# Reshaping a nanobody against Neisseria excinuclease ABC subunit A

The target is excinuclease ABC subunit A from Neisseria, possibly a single domain of it: MGEGRKINNKGKNEAYMCSASAALNSKEAHEVLNPAIKVSYGSTGNQTLVSRQVANAVRKTPDETCQRAFLSAVKRFQSSAVKQNAKSVRLVSYFDKQTKGGSEYECHIGTWNSRVVLKGSLH

The binder starts as this nanobody: QLQLVESGGGLVQAGGSLRLSCTASGSTLAMGWFRQGPGKEREFVAYIIISDGSTYYADSVKGRFTISRDNAKNTLYLQMNSLKSEDTAVYYCAATDESSDKVPPVWGKGTRVTVSS

Structure prediction before any mutation:
Amino acid sequence: MGEGRKINNKGKNEAYMCSASAALNSKEAHEVLNPAIKVSYGSTGNQTLVSRQVANAVRKTPDETCQRAFLSAVKRFQSSAVKQNAKSVRLVSYFDKQTKGGSEYECHIGTWNSRVVLKGSLH
Amino acid sequence: QLQLVESGGGLVQAGGSLRLSCTASGSTLAMGWFRQGPGKEREFVAYIIISDGSTYYADSVKGRFTISRDNAKNTLYLQMNSLKSEDTAVYYCAATDESSDKVPPVWGKGTRVTVSS
């Protein structure tokens, strides 16, 4: 399914860097995402929006909860694209207001849910 | 800063019902309840993810407790039916703040529930 690597979070919550392509190519993505709105990950255009999303972590593996939170954030951008008559979205990681391009998204797992923050532009 | 105010705790007979409320001062991504019984660790009870309305329950309360939310009032409810002595605890409202990237939830001060036999 997806691959996450744990990163240091000073002993608080667990933090992971996860493959965006693994999540976007997953069975879950094919079931929940809108195929009419193309998703590109790694860079954005100039006018961006931010989405903060969570997913259930209770009795879930890090891969499961992180992928669900990531896809929830992607779905939110696709909904915005539909409302604006756009055909695609371009996304990057934006946790702690830090833009991180490339192929990974950042996921933090807390008491009961995972958290993913993305920045994106509509096209 | 997100604030949570709980109410509705009290003394109730076993088999009885009680409804807890929690009002949030700002936007939340998830809200829920934890409880801490005497000499025990704080444990998950129930929560709701705001974006899709999905609900999650601990096995110990499933079928007896119902979590719900009034979006207009930004208020979370926990309907507790068929109460047992084991449900005696301080119940804490918790929420994930939408405006912050902080992962740990914000906690309320708690409301005490005592179930008498």
């Amino acid at each position: 399914m997806g691959e996450g690597r744990k990163i240091n979070n000073k002993g608080k919550n667990e933090a992971y860097m996860c493959s965006a392509s693994a999540a976007l190519n997953s069975k879950e993505a094919h079931e929940v995402l809108n195929p009419a709105i193309k998703v590109s990950y790694g860079s954005t255009g100039n006018q961006t929006l931010v989405s903060r999303q969570v997913a259930n972590a209770v009795r879930k593996t890090p891969d499961e909860t992180c992928q669900r939170a990531f896809l929830s954030a992607v779905k939110r951008f696709q909904s915005s694209a539909v409302k604006q008559n756009a055909k695609s979205v371009r996304l990057v990681s934006y946790f702690d207001k830090q833009t991180k391009g490339g192929s990974e998204y950042e996921c933090h797992i807390g008491t009961w849910n995972s958290r993913v923050v993305l920045k994106g532009s509509l096209h | 800063q997100l604030q949570l105010v709980e109410s509705g705790g009290g003394l109730v007979q076993a088999g009885g019902s009680l409804r807890l409320s929690c009002t949030a001062s700002g936007s939340t991504l998830a809200m829920g309840w934890f409880r801490q019984g005497p000499g025990k660790e704080r444990e998950f009870v129930a929560y709701i993810i705001i974006s899709d309305g999905s609900t999650y329950y601990a096995d110990s309360v499933k079928g007896r407790f119902t979590i719900s939310r009034d979006n207009a009032k930004n208020t979370l409810y926990l309907q507790m039916n068929s109460l047992k002595s084991e449900d005696t605890a301080v119940y804490y409202c918790a929420a994930t703040d939408e405006s912050s990237d902080k992962v740990p939830p914000v906690w309320g001060k708690g409301t005490r529930v005592t179930v008498s036999s």

In the starting model, the nanobody gathers around the target's Trp112, a loop residue, and the neighboring Asn113 and Arg115. It also covers the target strand from Arg52 to Asn56 and reaches loops carrying Asn13, Val58 and Asp96. Residues are numbered sequentially along each chain, not by an antibody scheme.

Every structure and outcome here is predicted by computer, and none has been measured. Each variant is built on the best design so far, called the working design, and compared with it.

## What do Ser51Asp, Thr96Asp and Val103Tyr do?

Together they are predicted to destabilize the complex. Binder Asp51 gains a salt bridge to target Arg76, and binder Asp96 adds one to target Arg115 while keeping threonine's hydrogen bonds. The binder's new Tyr103 hydrogen-bonds to target Thr111.

However, binder Asp97 loses its backbone hydrogen bond to target Arg115, and binder Pro105 leaves target Trp112. These losses may outweigh the gains.

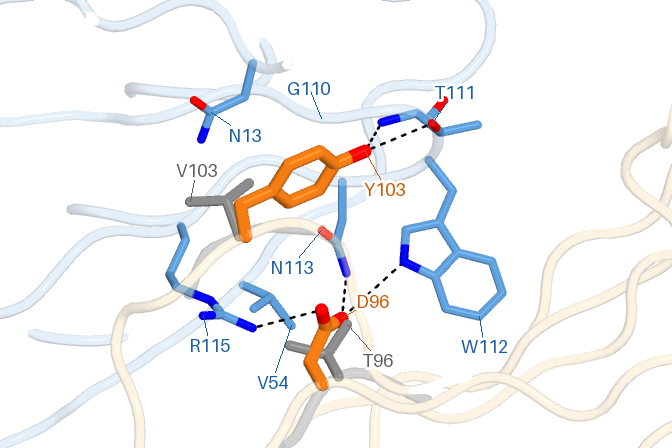
Val103Tyr and Thr96Asp, with old side chains in gray and new ones in orange, beside target Thr111, Trp112 and Arg115 in blue. These views use one predicted model apiece and draw its polar contacts as dashes; a bond that most other predictions lack is treated as absent in the text.

## How do Tyr47Trp and Ser100Asp fare?

This pair comes out behind in the prediction. Binder Tyr47 hydrogen-bonds to target Asn56 and the backbone of target Trp112. Tryptophan still rests against both but lacks the hydroxyl and makes neither bond, a possible cost. Binder Asp100 keeps serine's backbone bond to target Arg115.

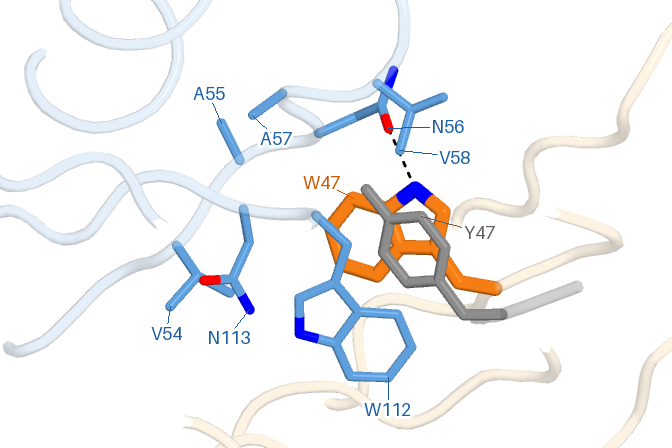
Tyr47Trp beside target Asn56, Trp112 and Asn113.

## What comes of Ile49Arg, Asp101Tyr and Val103Tyr?

They are expected to hurt badly, and the nanobody cannot be placed reliably. In the working design, binder Ile49 lies against target Ala55 and Asn56, while binder Asp101 pairs with target Arg52. Removing that acid and adding an arginine may suit this arginine-rich site poorly, though the extra bulk at binder position 103 could also matter.

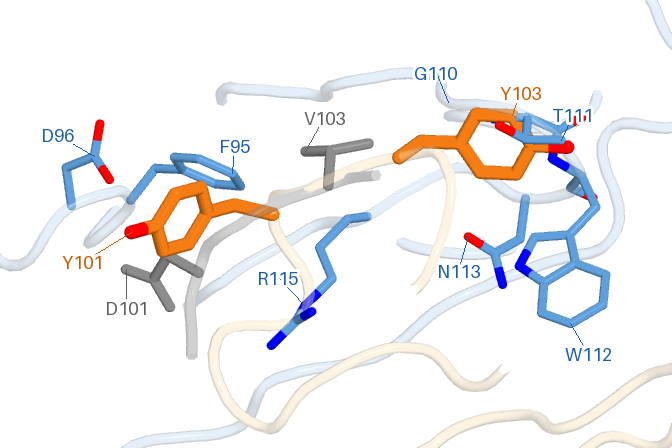
Val103Tyr and Asp101Tyr laid onto the earlier design's pose, near target Phe95, Asp96, Thr111 and Arg115.

## Do Ser100Thr and Pro104Glu make a difference?

The pair is predicted to stabilize the complex, and both replacements enter the working design. Binder Pro104 leans on target Asn13, whereas glutamate meets target Gly110 and hydrogen-bonds to the side chain and backbone of Thr111. Binder Thr100 keeps the backbone bond to target Arg115, and binder Glu98 adds another.

A flexible hydrogen-bond acceptor may fit this target loop better than proline, but neither replacement is tested alone.

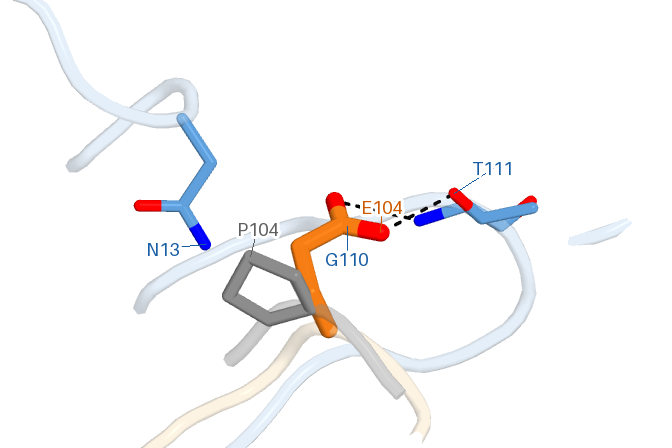
Pro104Glu beside target Asn13, Gly110 and Thr111.

## What happens with Ala30Thr, Gly32Trp and Thr96Glu?

The variant comes out ahead in the prediction, so all three carry forward. Binder Ala30 and Gly32 hardly reach the target. Their larger successors do, with threonine hydrogen-bonding to target Asn113 and tryptophan lying against target Trp112.

Binder Glu96 retains a bond to target Asn113 and brings negative charge near target Arg115. Either fuller packing or that charge could account for the gain.

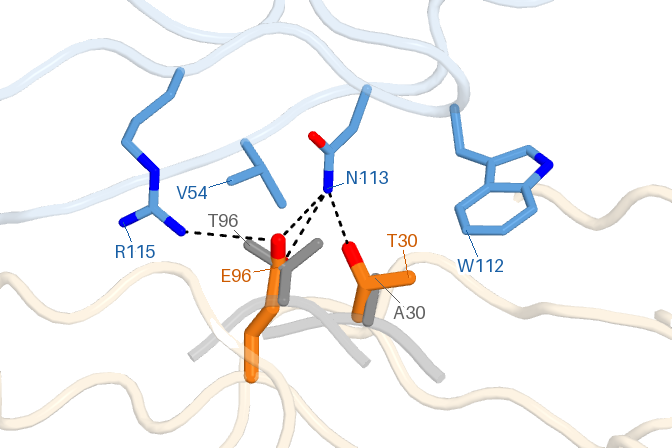
Thr96Glu and Ala30Thr near target Val54, Trp112, Asn113 and Arg115.

## Where do Leu29Lys, Tyr47Trp and Ser54Lys lead?

They are predicted to be strongly deleterious, and no dependable binding arrangement emerges. Binder Leu29 normally sits against target Arg52, Gln53 and Val54, so lysine there might be repelled by the arginine. The variant also removes the binder's Tyr47 hydroxyl and puts another positive charge at its peripheral position 54.

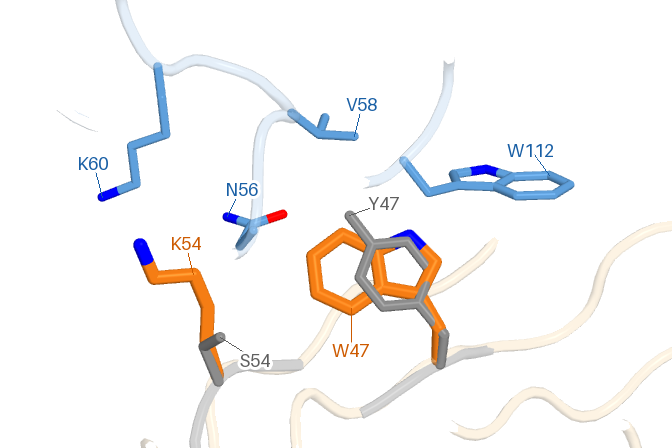
Tyr47Trp and Ser54Lys laid onto the earlier design's pose, near target Asn56, Val58, Lys60 and Trp112.

## What is the effect of Thr30Val and Tyr47Ser?

The prediction puts this variant far behind. Valine resembles threonine without its hydroxyl, so binder position 30 trades a hydrogen bond to target Asn113 for packing against target Val54. Binder Ser47 keeps none of tyrosine's contacts with target Asn56, Val58 and Trp112, probably because it is too short.

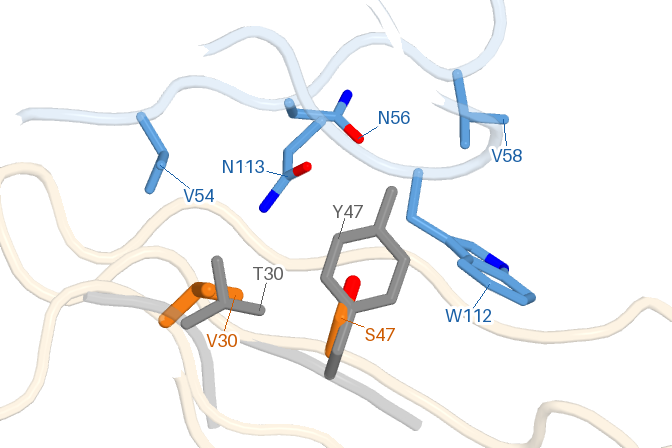
Tyr47Ser and Thr30Val near target Val54, Asn56, Trp112 and Asn113.

## How about Thr30Arg, Tyr56Phe and Ser99Arg?

These are predicted to destabilize the complex severely, and the model is too uncertain to show new contacts. In the working design, binder Thr30 bonds to target Asn113, binder Tyr56 touches target Val58, and the backbone of binder Ser99 bonds to target Arg52. Phenylalanine preserves the ring, but two long, positive arginines could bring crowding and repulsion.

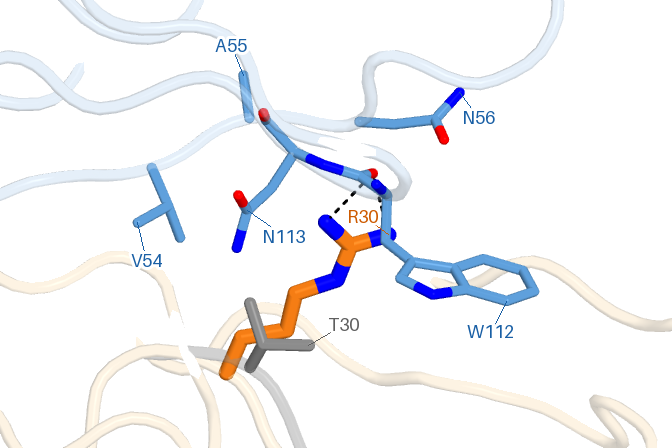
Thr30Arg beside target Val54, Asn56, Trp112 and Asn113.

## What if Thr30Ala, Trp32Gly and Glu104Pro restore the starting residues?

The reversal is expected to hurt considerably. Binder position 30 loses its bond to target Asn113, and binder position 32 no longer reaches target Trp112. The binder's Tyr47 and Tyr56 also come away from target Val58. Neither glutamate nor proline at binder position 104 holds a lasting contact here, so the contacts cannot explain any part it plays.

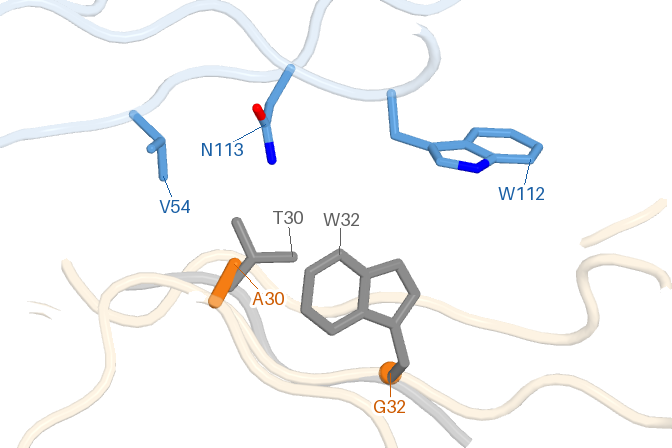
Thr30Ala and Trp32Gly near target Val54, Trp112 and Asn113.

## How do Thr30Val, Tyr56Trp and Thr100Glu compare?

They come out far behind in the prediction. The larger ring of binder Trp56 spans target Val58 and Arg59, but binder Val30 gives up the bond to target Asn113. Binder positions 99 and 100 also lose their backbone bonds to target Arg52, and the new glutamate forms no salt bridge in return. An acid near an arginine evidently still needs suitable geometry.

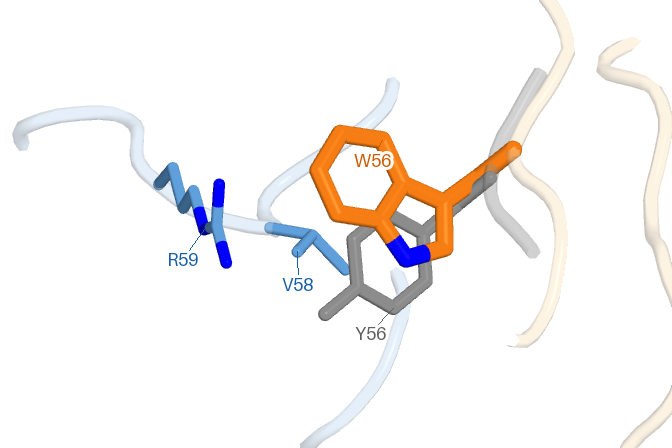
Tyr56Trp beside target Val58 and Arg59.

## What follows from Thr30Ala, Glu96Asp and Ser99Tyr?

This combination is predicted to be highly deleterious. Binder Asp96 keeps the bond to target Asn113 and even gains a salt bridge to target Arg115. Yet binder Ala30 loses its own bond to that asparagine, and the backbone at binder positions 98 and 99 releases target Arg52. Binder Ile49 also leaves target Ala55 and Asn56, so a poorer fit along this strand may be responsible.

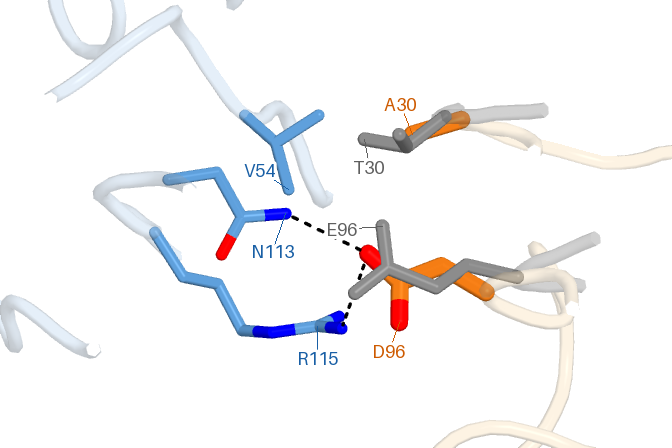
Glu96Asp and Thr30Ala near target Val54, Asn113 and Arg115.

## What do Asp52Ala and Asp101Pro change?

They are predicted to destabilize the complex greatly, leaving the nanobody's placement unresolved. Each removes an acid that forms a salt bridge, binder Asp52 with target Arg68 and binder Asp101 with target Arg52. Lost charge pairing is a plausible cause, and proline may also distort the binder's long loop.

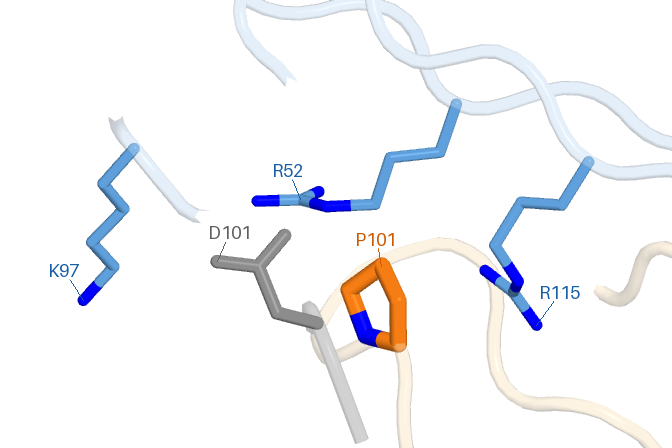
Asp101Pro laid onto the earlier design's pose, near target Arg52, Lys97 and Arg115.

## How does Leu29Gln with Tyr47Met turn out?

The pair is expected to hurt a great deal, and the nanobody shifts on the target. Polar Gln29 in the binder only grazes target Arg52, Gln53 and Val54, a patch that seems to suit leucine's nonpolar branches. Binder Met47 touches target Asn56 but lacks tyrosine's hydrogen bonds and its contacts with target Val58 and Trp112.

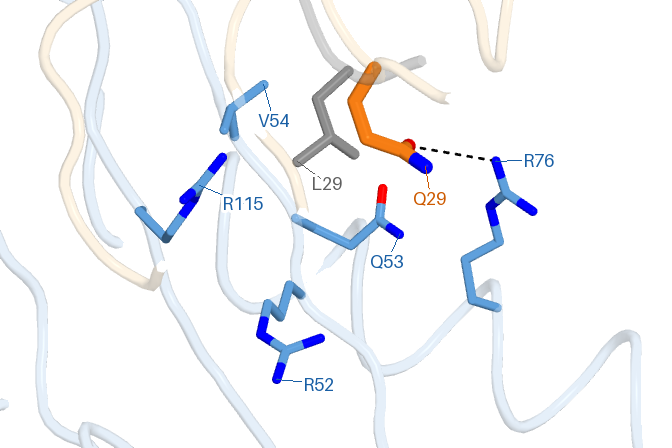
Leu29Gln beside target Arg52, Gln53 and Val54.

## What results from Thr30Ala, Trp32Gly and Tyr47Met?

This set is predicted to be beneficial and becomes the working design. Binder positions 30 and 32 give up most of their contact, but binder Met47 now lies against both Asn56 and Trp112 of the target. Binder Phe44 gains contact with target Val58 and Trp112, and binder Phe34 with target Thr111.

Each replacement has already appeared in a variant that falls far behind, so context matters. Perhaps removing the binder's bulky Trp32 lets flexible methionine and the phenylalanines settle around the target's tryptophan.

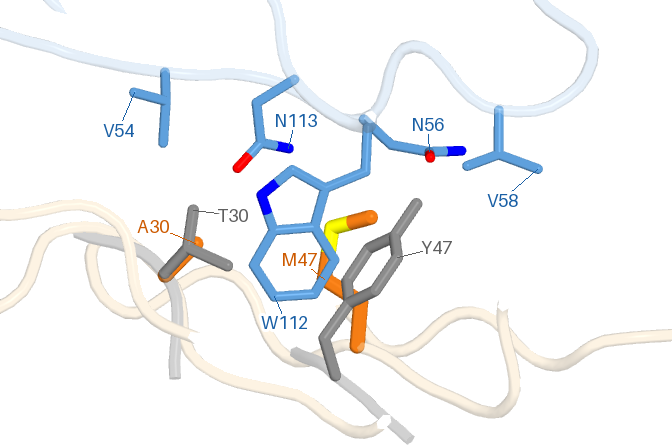
Tyr47Met and Thr30Ala near target Val54, Asn56, Trp112 and Asn113.

## Where do Gly32Leu, Ala94Trp and Thr100Trp leave the complex?

The variant lands far behind in the prediction, without a trustworthy docked structure. Binder Gly32 and Ala94 are small residues close to target Trp112, while the backbone of binder Thr100 bonds to target Arg52 and Arg115. Enlarging all three may overfill the interface.

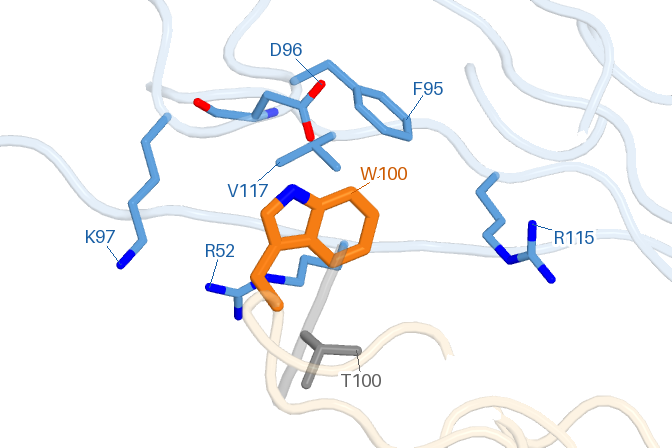
Thr100Trp near target Arg52, Phe95, Asp96 and Arg115.

## What do Ser54Asp and Asp97Glu bring?

They are predicted to be roughly neutral, and the working design stays as it is. Binder Asp54 forms a salt bridge with target Arg68, which serine scarcely reaches, and binder Glu97 keeps the backbone bond to target Arg115. Binder Glu98 loses its backbone bond to target Arg52, possibly offsetting the gain.

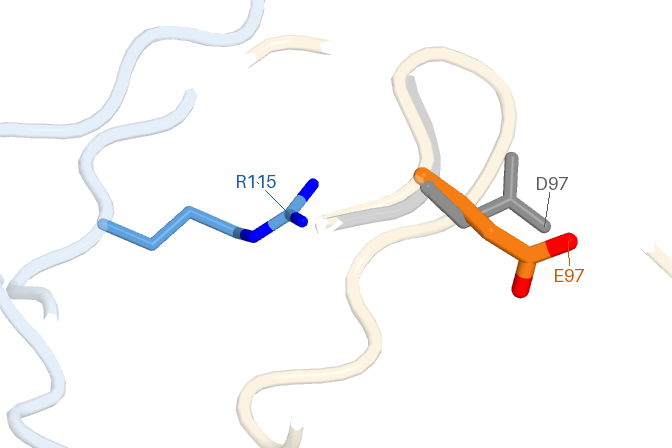
Asp97Glu beside target Arg115.

## The resulting design

The best design overall carries Tyr47Met, Thr96Glu, Ser100Thr and Pro104Glu. It comes out far ahead of the start in the prediction, with a confidently modelled interface.

Its sequence is: QLQLVESGGGLVQAGGSLRLSCTASGSTLAMGWFRQGPGKEREFVAMIIISDGSTYYADSVKGRFTISRDNAKNTLYLQMNSLKSEDTAVYYCAAEDESTDKVEPVWGKGTRVTVSS

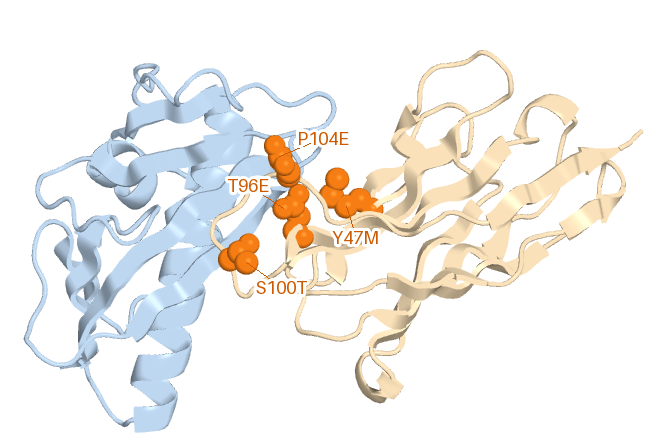
The whole final complex, with the target in pale blue, the binder in pale orange and the side chains that differ from the start as orange spheres.

## What this target wants from a binder

The predictions favor a nonpolar cradle for target Trp112, formed by binder Phe34, Phe44, Met47, Ala94 and Pro105. Methionine at binder position 47 is favored alongside small Ala30 and Gly32, while tyrosine serves in earlier working designs. The binder's Leu29 and Ile49 add hydrophobic packing along the target strand from Arg52 to Ala55.

They also favor well-placed acids. Binder Asp52, Glu96, Glu98 and Asp101 pair with target Arg68, Arg115, Arg76 and Arg52, respectively. The backbone of the binder's long loop, at positions 97, 98, 100 and 102, holds target Arg52 and Arg115, and binder Val103 rests against target Asn13 and His108 through Gly110. Binder Glu104 belongs to the favored combination, although it has no steady contact in the final model.

The predictions argue against adding lysine or arginine to this face of the binder, removing its paired acids, or putting large aromatic rings at its positions 94, 99 to 101 and 103. These warnings all come from combined replacements, so they describe patterns more than single causes. An extra salt bridge is not expected to be enough when the loop's existing backbone bonds are lost along the way.